Mutants of a minibinder against a Proteus fimbrial operon regulator

The target was a fimbrial operon regulator from Proteus, possibly a single domain of it.

Target sequence: MNIDKNRGSDSLLLRKNIGNFIRESRIRKSLTGAQLGELLDVSQQQISRYENGITSINIETLDMILKLLDADWSEFYRKVLVVDIIKHKLKNSDSFPFYLRV

Starting binder sequence: PEPEEDEEDRERRRRRYRRILRRFFRRHLEFMDRQIRRASEAGDPELVRFLRQARRRLVRDFQALLEILD

Co-folded model of the target and the binder:
């Protein structure tokens, strides 16, 4: 008998989305995981755990990462919560309204 | 061994970040509601059902996001 794990899956998916955002932002700045770790005073392994959604990241650490990577909260919201399939269903000619900065 | 960061300062920062995220969430819901209205006016019930379902999922995911970042 299979057991449904919806609650754990939701949290894991969100952590993975947050991690992917961090990774994409790091790569955009041409930084390695080791280099980002040096900037945050954590190990490369801890960066890897954040980026793969293995550990939670508190909002204060996330804010520091956004500042270091020249990313903002609107970009974070869009990348983590805005689903690509909705944009497809709504026709690409309509701009999504979340390009605005905080 | 812990930093001297005040619990009150941490709470204040959490409230600020939550306020920022809630502003985006509110705008997102307003956008979804406009799109649902447009789909209804265009006579597209399949899109209406899809968008309403997506709106419900967004509400759940946003609450989960705030809990993860807490």

All structures and effects on binding came from prediction rather than experiment, and are best read as plausible estimates.

The first mutant, I20M, changed a residue in binder helix 1 that rested on target Trp73. Predicted affinity increased, and the mutant became the template. Met20 kept that contact, and its flexible chain may have fitted the indole ring better, although contacts gained and lost elsewhere left the cause unclear.

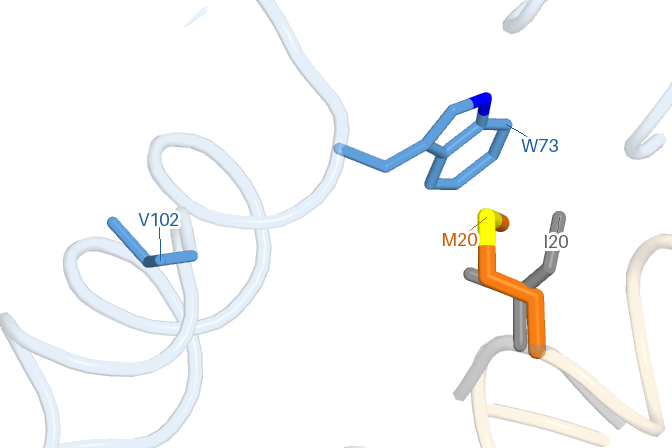
I20M near target Trp73 and Val102, with the old side chain gray, the new one orange and target residues blue. These views use one predicted model apiece and draw its polar contacts as dashes; the discussion ignores those that don't recur across predictions.

In R34M/R57N/L69K/D70N, the binder's original Arg34 had no steady partner, Arg57 paired with target Asp10, and Asp70 grazed target Asn58. Leu69, ending helix 2, lay against target Ile59 and Leu62, with a backbone hydrogen bond to Ile59. The mutant scored far below the template and could not be placed reliably. A charge in Leu69's hydrophobic site was a plausible cause, as was the missing salt bridge.

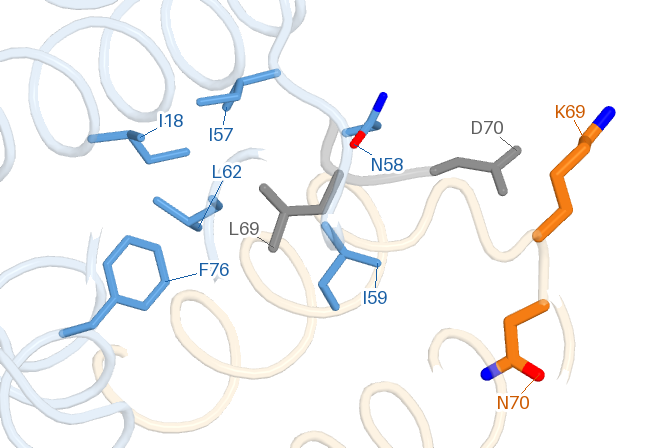
L69K and D70N, overlaid on the template's pose, near target Asn58, Ile59 and Leu62.

R14L/R27Y/F31L altered helix 1, where Arg14 formed a salt bridge with target Glu60, Arg27 brushed target Tyr99 and Val102, and Phe31 contacted target Leu90, Ser95, Phe96 and Pro97. Predicted affinity fell sharply, and no dependable binding mode emerged. Losing Phe31's broad ring may have contributed, but no replacement was isolated.

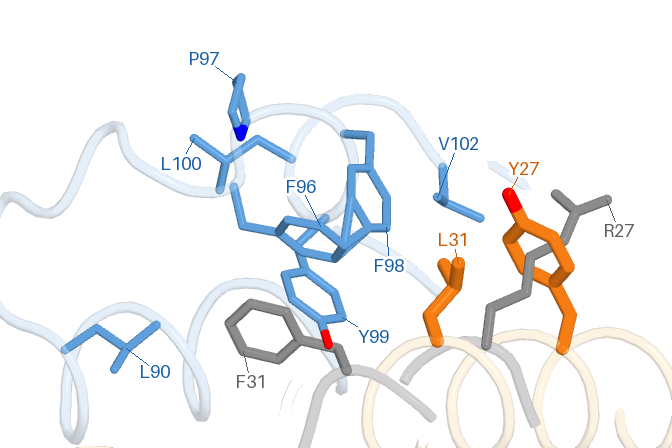
F31L and R27Y near target Leu90, Phe96, Pro97, Tyr99 and Val102.

R13H/F50M/L69W replaced Arg13 in helix 1, which paired with target Glu60, and two helix 2 residues: Phe50, against target Ile85, Ile86 and Lys89, and Leu69. It was predicted to bind much more weakly. The binder shifted, and none of the new side chains held a steady contact. Tryptophan may have been too bulky for the site by target Ile59 and Leu62.

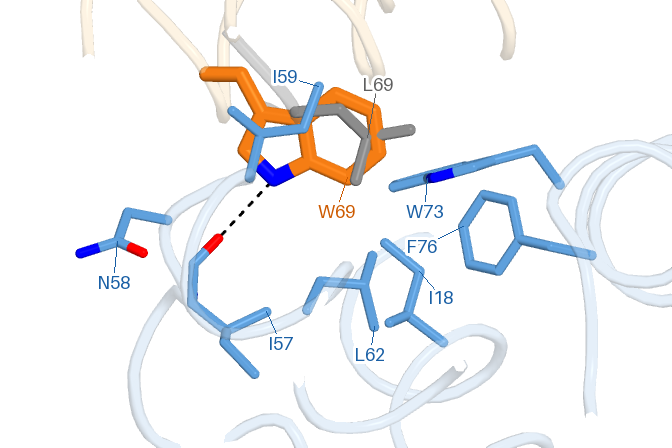
L69W near target Ile59, Leu62 and Phe76.

R10N/R27E/F62K changed Arg10 and Arg27 in helix 1, which only skimmed the target, and Phe62 in helix 2, which leaned on target Tyr77. It came out far behind in the prediction, with its placement uncertain. Exchanging an aromatic contact for a charged lysine seemed the likeliest cause.

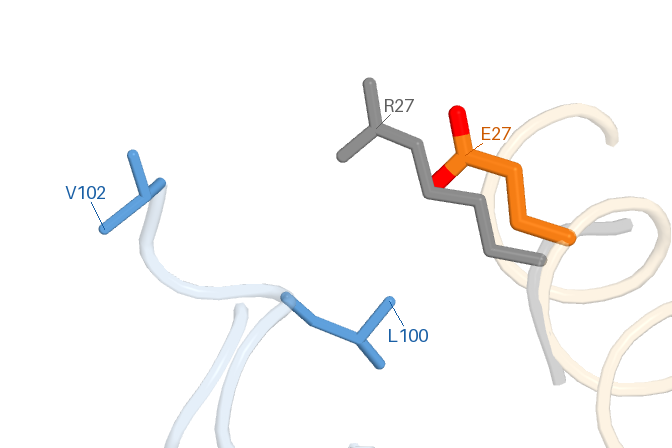
R27E, overlaid on the template's pose, near target Leu100 and Val102.

Y17R/F24L/R27E combined the same Arg27 replacement with two others in helix 1. Tyr17 had touched target Ile59 and Glu60 and hydrogen-bonded to Asp63, while Phe24 covered target Trp73, Ser74 and Tyr77. The set was predicted to be harmless but no help, and was not retained. Arg17 formed a salt bridge with target Asp63 but approached the like-charged Lys67, and Leu24 kept only target Tyr77. Gains and losses may have cancelled, and R27E now seemed unlikely to explain the preceding decrease.

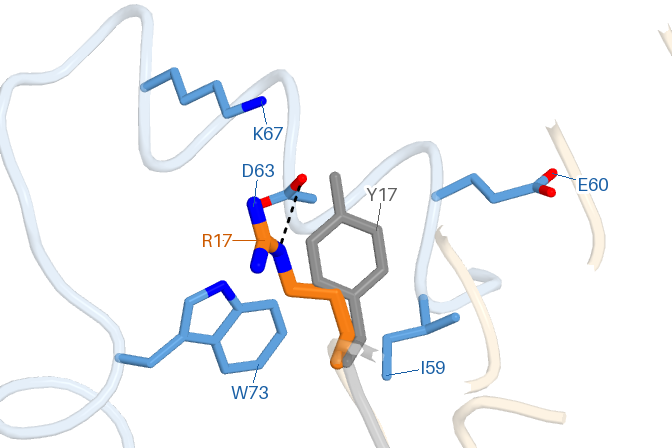
Y17R near target Ile59, Asp63, Lys67 and Trp73.

P3E replaced a proline at the start of helix 1 that had no regular target contact. Predicted affinity was essentially unchanged, and the template stood. Glu3 also lay clear of the target, which probably explained the result.

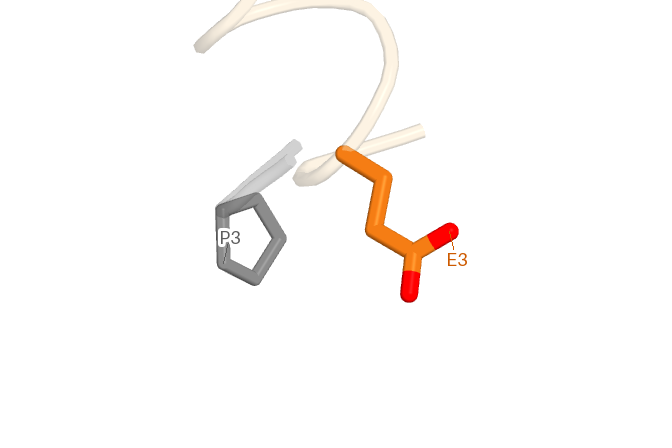
P3E, with the old binder overlaid on the new pose and no target residue close enough to draw.

F24H/R38K/F50W/A54V changed Phe24 and Arg38 in helix 1, the latter just reaching target Ser95, and Phe50 and Ala54 in helix 2, both against target Ile86. The combination was predicted to be very harmful and yielded no trustworthy complex. Polar histidine may have suited the aromatic patch at target Trp73 and Tyr77 poorly, or the enlarged helix 2 residues may have crowded the interface.

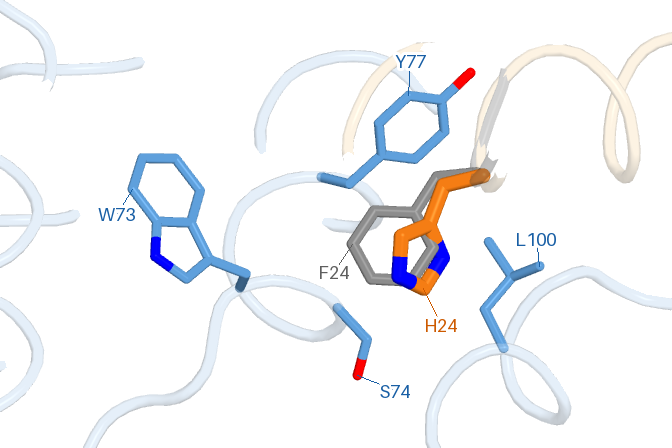
F24H, overlaid on the template's pose, near target Trp73, Ser74 and Tyr77.

L21M/F31A/I68M replaced Leu21, which touched target Trp73, Phe31, which touched target Leu90 and Ser95 through Pro97, and Ile68, which met target Leu14 and Arg15 from helix 2. Predicted affinity decreased. Met21 moved to target Phe76 and Tyr77, Met68 added target Ser11, and Ala31 reached only target Tyr99. Removal of the Phe31 ring was again a possible cause.

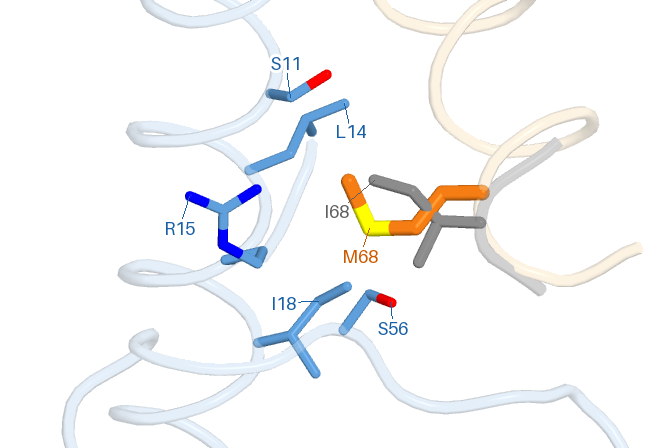
I68M near target Ser11, Leu14 and Arg15.

E2V/Y17V/F25H altered helix 1 at Glu2, which had no steady contact, Tyr17, with its hydrogen bond to target Asp63, and Phe25, at the edge of target Tyr77. The mutant scored above the template and replaced it. The binder shifted, with Val17 against target Ile59, Asp63 and Trp73, while Val2 remained free. His25 packed against target Tyr77 and hydrogen-bonded to it as binder His28 lost its own bond, and binder Arg13 paired with target Asp63. The smaller Val17 and more polar His25 may together have allowed a better fit.

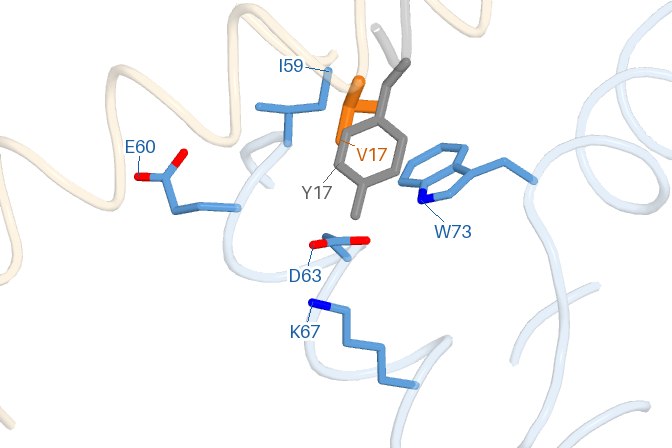
Y17V near target Ile59, Asp63 and Trp73.

P1A/F62L/L65F changed the unengaged terminal proline and exchanged two helix 2 side chains. Phe62 had contacted target Tyr77 and Leu81, and Leu65 target Ile18, Phe76 and Leu81. Predicted affinity decreased steeply. Leu62 scarcely reached target Leu81, whereas Phe65 spread across target Leu14, Ile18, Leu62, Trp73 and Phe76. The wider contact evidently did not compensate, perhaps because the ring was needed at position 62 or was too large at 65.

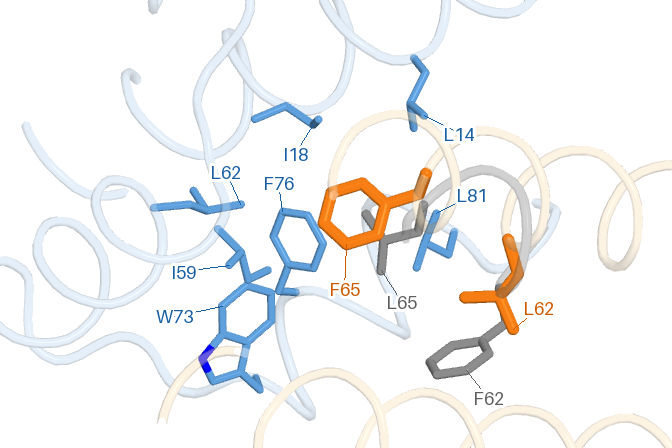
L65F and F62L near target Ile18, Trp73, Phe76 and Leu81.

I68L changed the helix 2 residue lying against target Ser11, Leu14 and Arg15. It scored level with the template and was not kept. Leu68 still touched target Leu14 and Arg15, suggesting that either aliphatic isomer could serve.

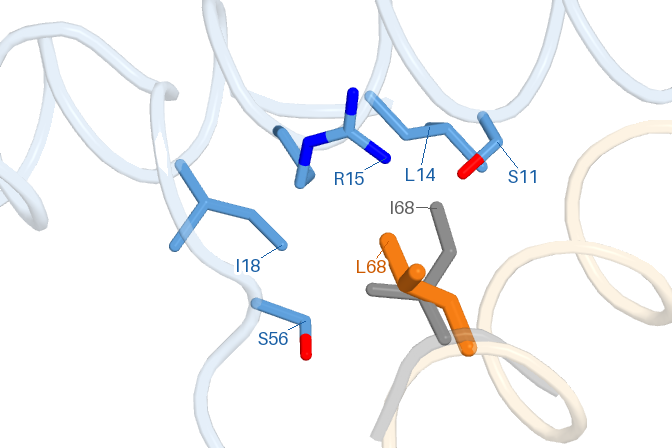
I68L near target Ser11, Leu14 and Arg15.

P1S/F24I/H28T/D61K replaced the free Pro1, Phe24 over target Trp73, Ser74 and Tyr77, and His28 against target Tyr77, Val82 and Tyr99. It also replaced Asp61 in helix 2, which sat near target Asp10 and Asp84. This mutant was predicted to bind more tightly and became the template. Ile24 preserved the phenylalanine's contacts, Thr28 kept only target Tyr77, and Lys61 formed a salt bridge with target Asp84 while lying along Ile85. Relief of charge repulsion was a likely contributor, though it was not tested alone.

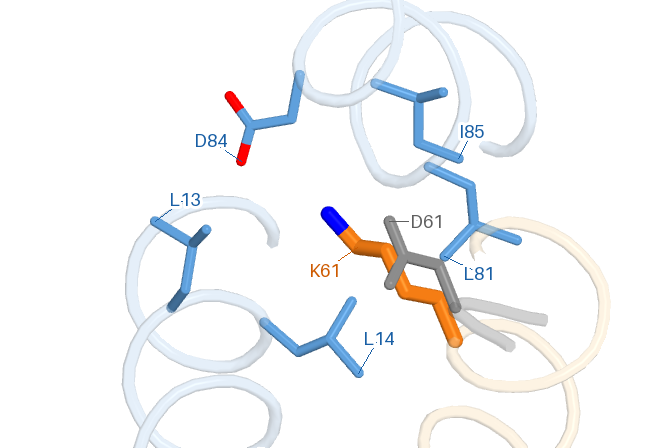
D61K near target Leu81, Asp84 and Ile85.

K61Y removed the lysine that paired with target Asp84. Predicted affinity held steady, and the template was kept. Tyr61 lay against target Asp10, Leu13 and Ile85. Its packing may have offset the lost salt bridge, or avoiding a negative charge here may have mattered most.

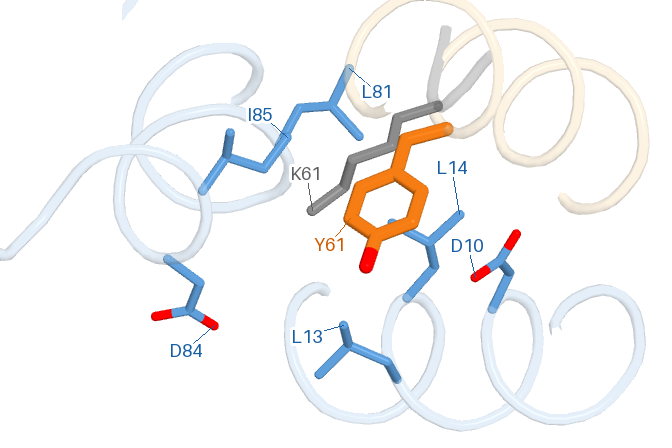
K61Y near target Asp10, Leu13, Asp84 and Ile85.

R16L/V17F/T28F/L58R changed three helix 1 residues: Arg16 near target Lys67, Val17 against target Ile59, Asp63 and Trp73, and Thr28 on target Tyr77. In helix 2, Leu58 had nestled among target Tyr77, Leu81 and Ile85. The mutant came out far behind in the prediction. The binder moved, Phe17 lost target Trp73, and Phe28 added target Val82 and Leu100. Arg58 left the leucine's site, hydrogen-bonding to the backbone of target Leu81 and touching Ile86. A charge in place of that hydrophobic contact was a plausible cause.

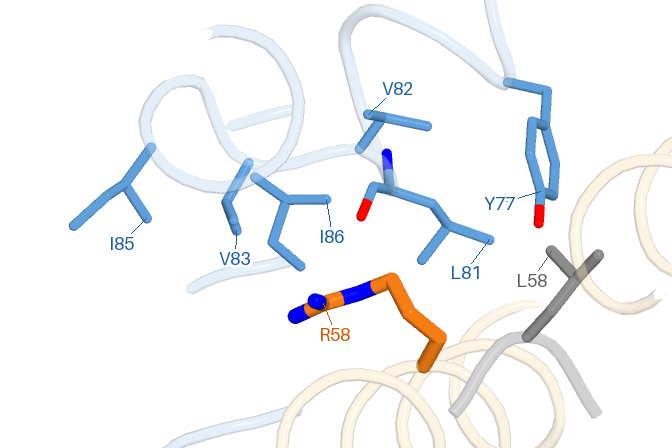
L58R near target Tyr77, Leu81, Ile85 and Ile86.

R14G/T28L/F50L replaced Arg14, which touched target Ile59 and paired with Glu60, along with Thr28 on target Tyr77 and Phe50 on target Lys89. It was predicted to bind about as tightly and was not adopted. Gly14 made only faint contact, Leu28 added target Val82, and Leu50 moved to target Leu90. The salt bridge appeared dispensable, unless the new packing compensated for it.

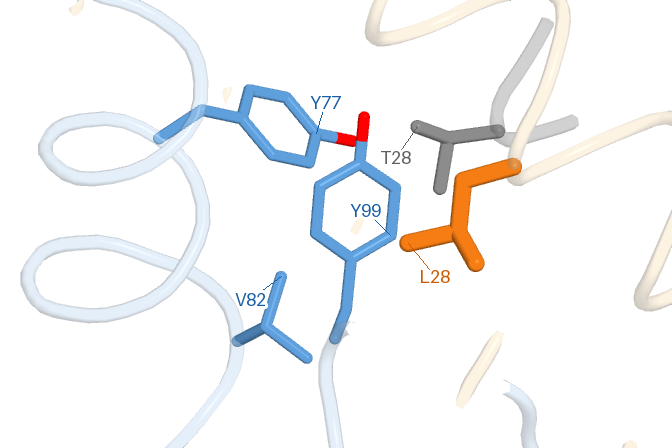
T28L near target Tyr77, Val82 and Tyr99.

L65I altered the helix 2 residue enclosed by target Ile18, Phe76 and Leu81. The replacement was predicted to be neutral, and the template remained. Ile65 kept the same partners, presumably because it matched leucine in size and hydrophobicity.

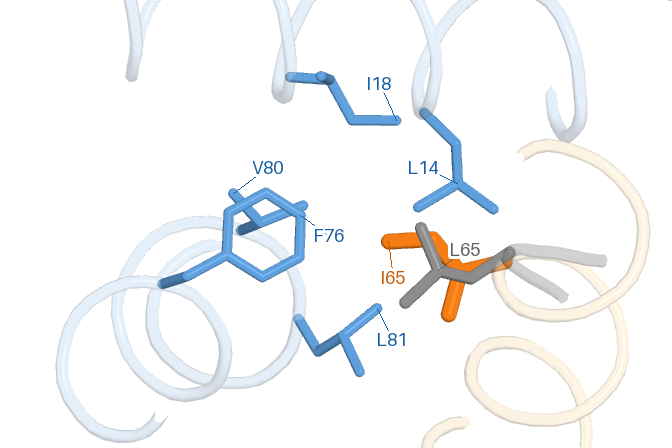
L65I near target Ile18, Phe76 and Leu81.

L69F changed the leucine against target Ile59 and Leu62. It came out even in the prediction and was not carried forward. Phe69 retained both contacts but not the backbone hydrogen bond to target Ile59. The site apparently accepted a phenyl ring, whereas the mutants containing lysine or tryptophan there had scored poorly.

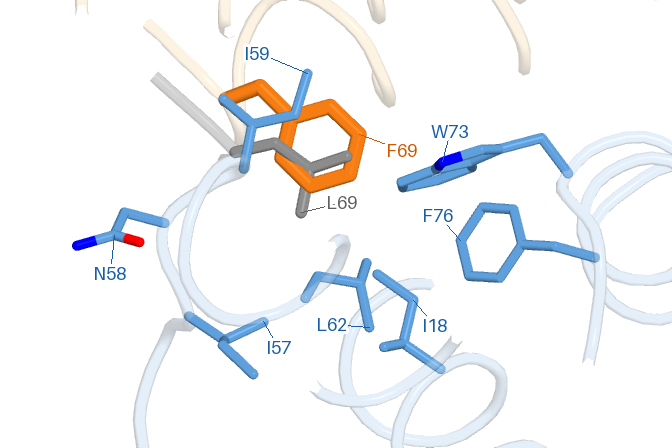
L69F near target Ile59, Leu62 and Phe76.

R10V/R14Q/T28W replaced two helix 1 arginines that paired with target Glu60, and Thr28 on target Tyr77. Predicted affinity barely moved, and the template stood. Val10 still touched target Glu60, Gln14 touched target Ile59, and Trp28 extended from target Tyr77 to Arg78, Val82 and Val102. Position 28 thus seemed to have room for a ring, making T28F an unlikely explanation for the earlier decrease.

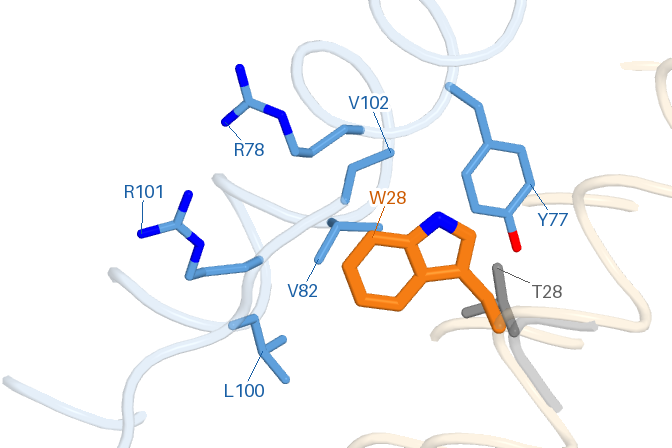
T28W near target Tyr77, Arg78, Val82 and Val102.

The best design carried P1S/E2V/Y17V/I20M/F24I/F25H/H28T/D61K. It was predicted to bind far more tightly than the starting binder, with a confidently modelled interface.

Final binder sequence: SVPEEDEEDRERRRRRVRRMLRRIHRRTLEFMDRQIRRASEAGDPELVRFLRQARRRLVRKFQALLEILD

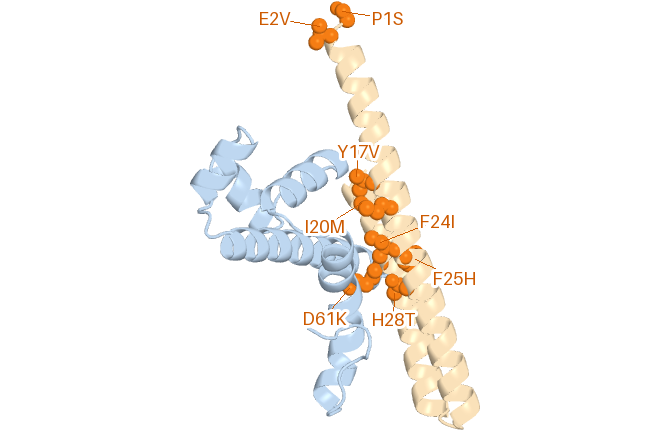
The final complex, with the target pale blue, the binder pale orange and side chains differing from the start as orange spheres.

Overall, the predictions favored hydrophobic coverage of the target by both binder helices. In helix 1, Val17, Met20, Leu21 and Ile24 surrounded target Trp73, while His25 hydrogen-bonded to target Tyr77. Only Met20 showed a predicted gain in isolation. In helix 2, the favored residues were Leu58 and Phe62 against target Tyr77 and Leu81, leucine or isoleucine at positions 65 and 68, and leucine or phenylalanine at 69. Near target Asp10 and Asp84, lysine or tyrosine at binder position 61 appeared preferable to aspartate. Position 28 accepted varied sizes, and the salt bridges to target Glu60 seemed replaceable.

The predictions disfavored mutants that put a charge at binder position 58, 62 or 69, enlarged position 65 to phenylalanine or 69 to tryptophan, or removed the ring of Phe31 or Phe62. Each of these replacements was made alongside others, so these cautions remained inferences.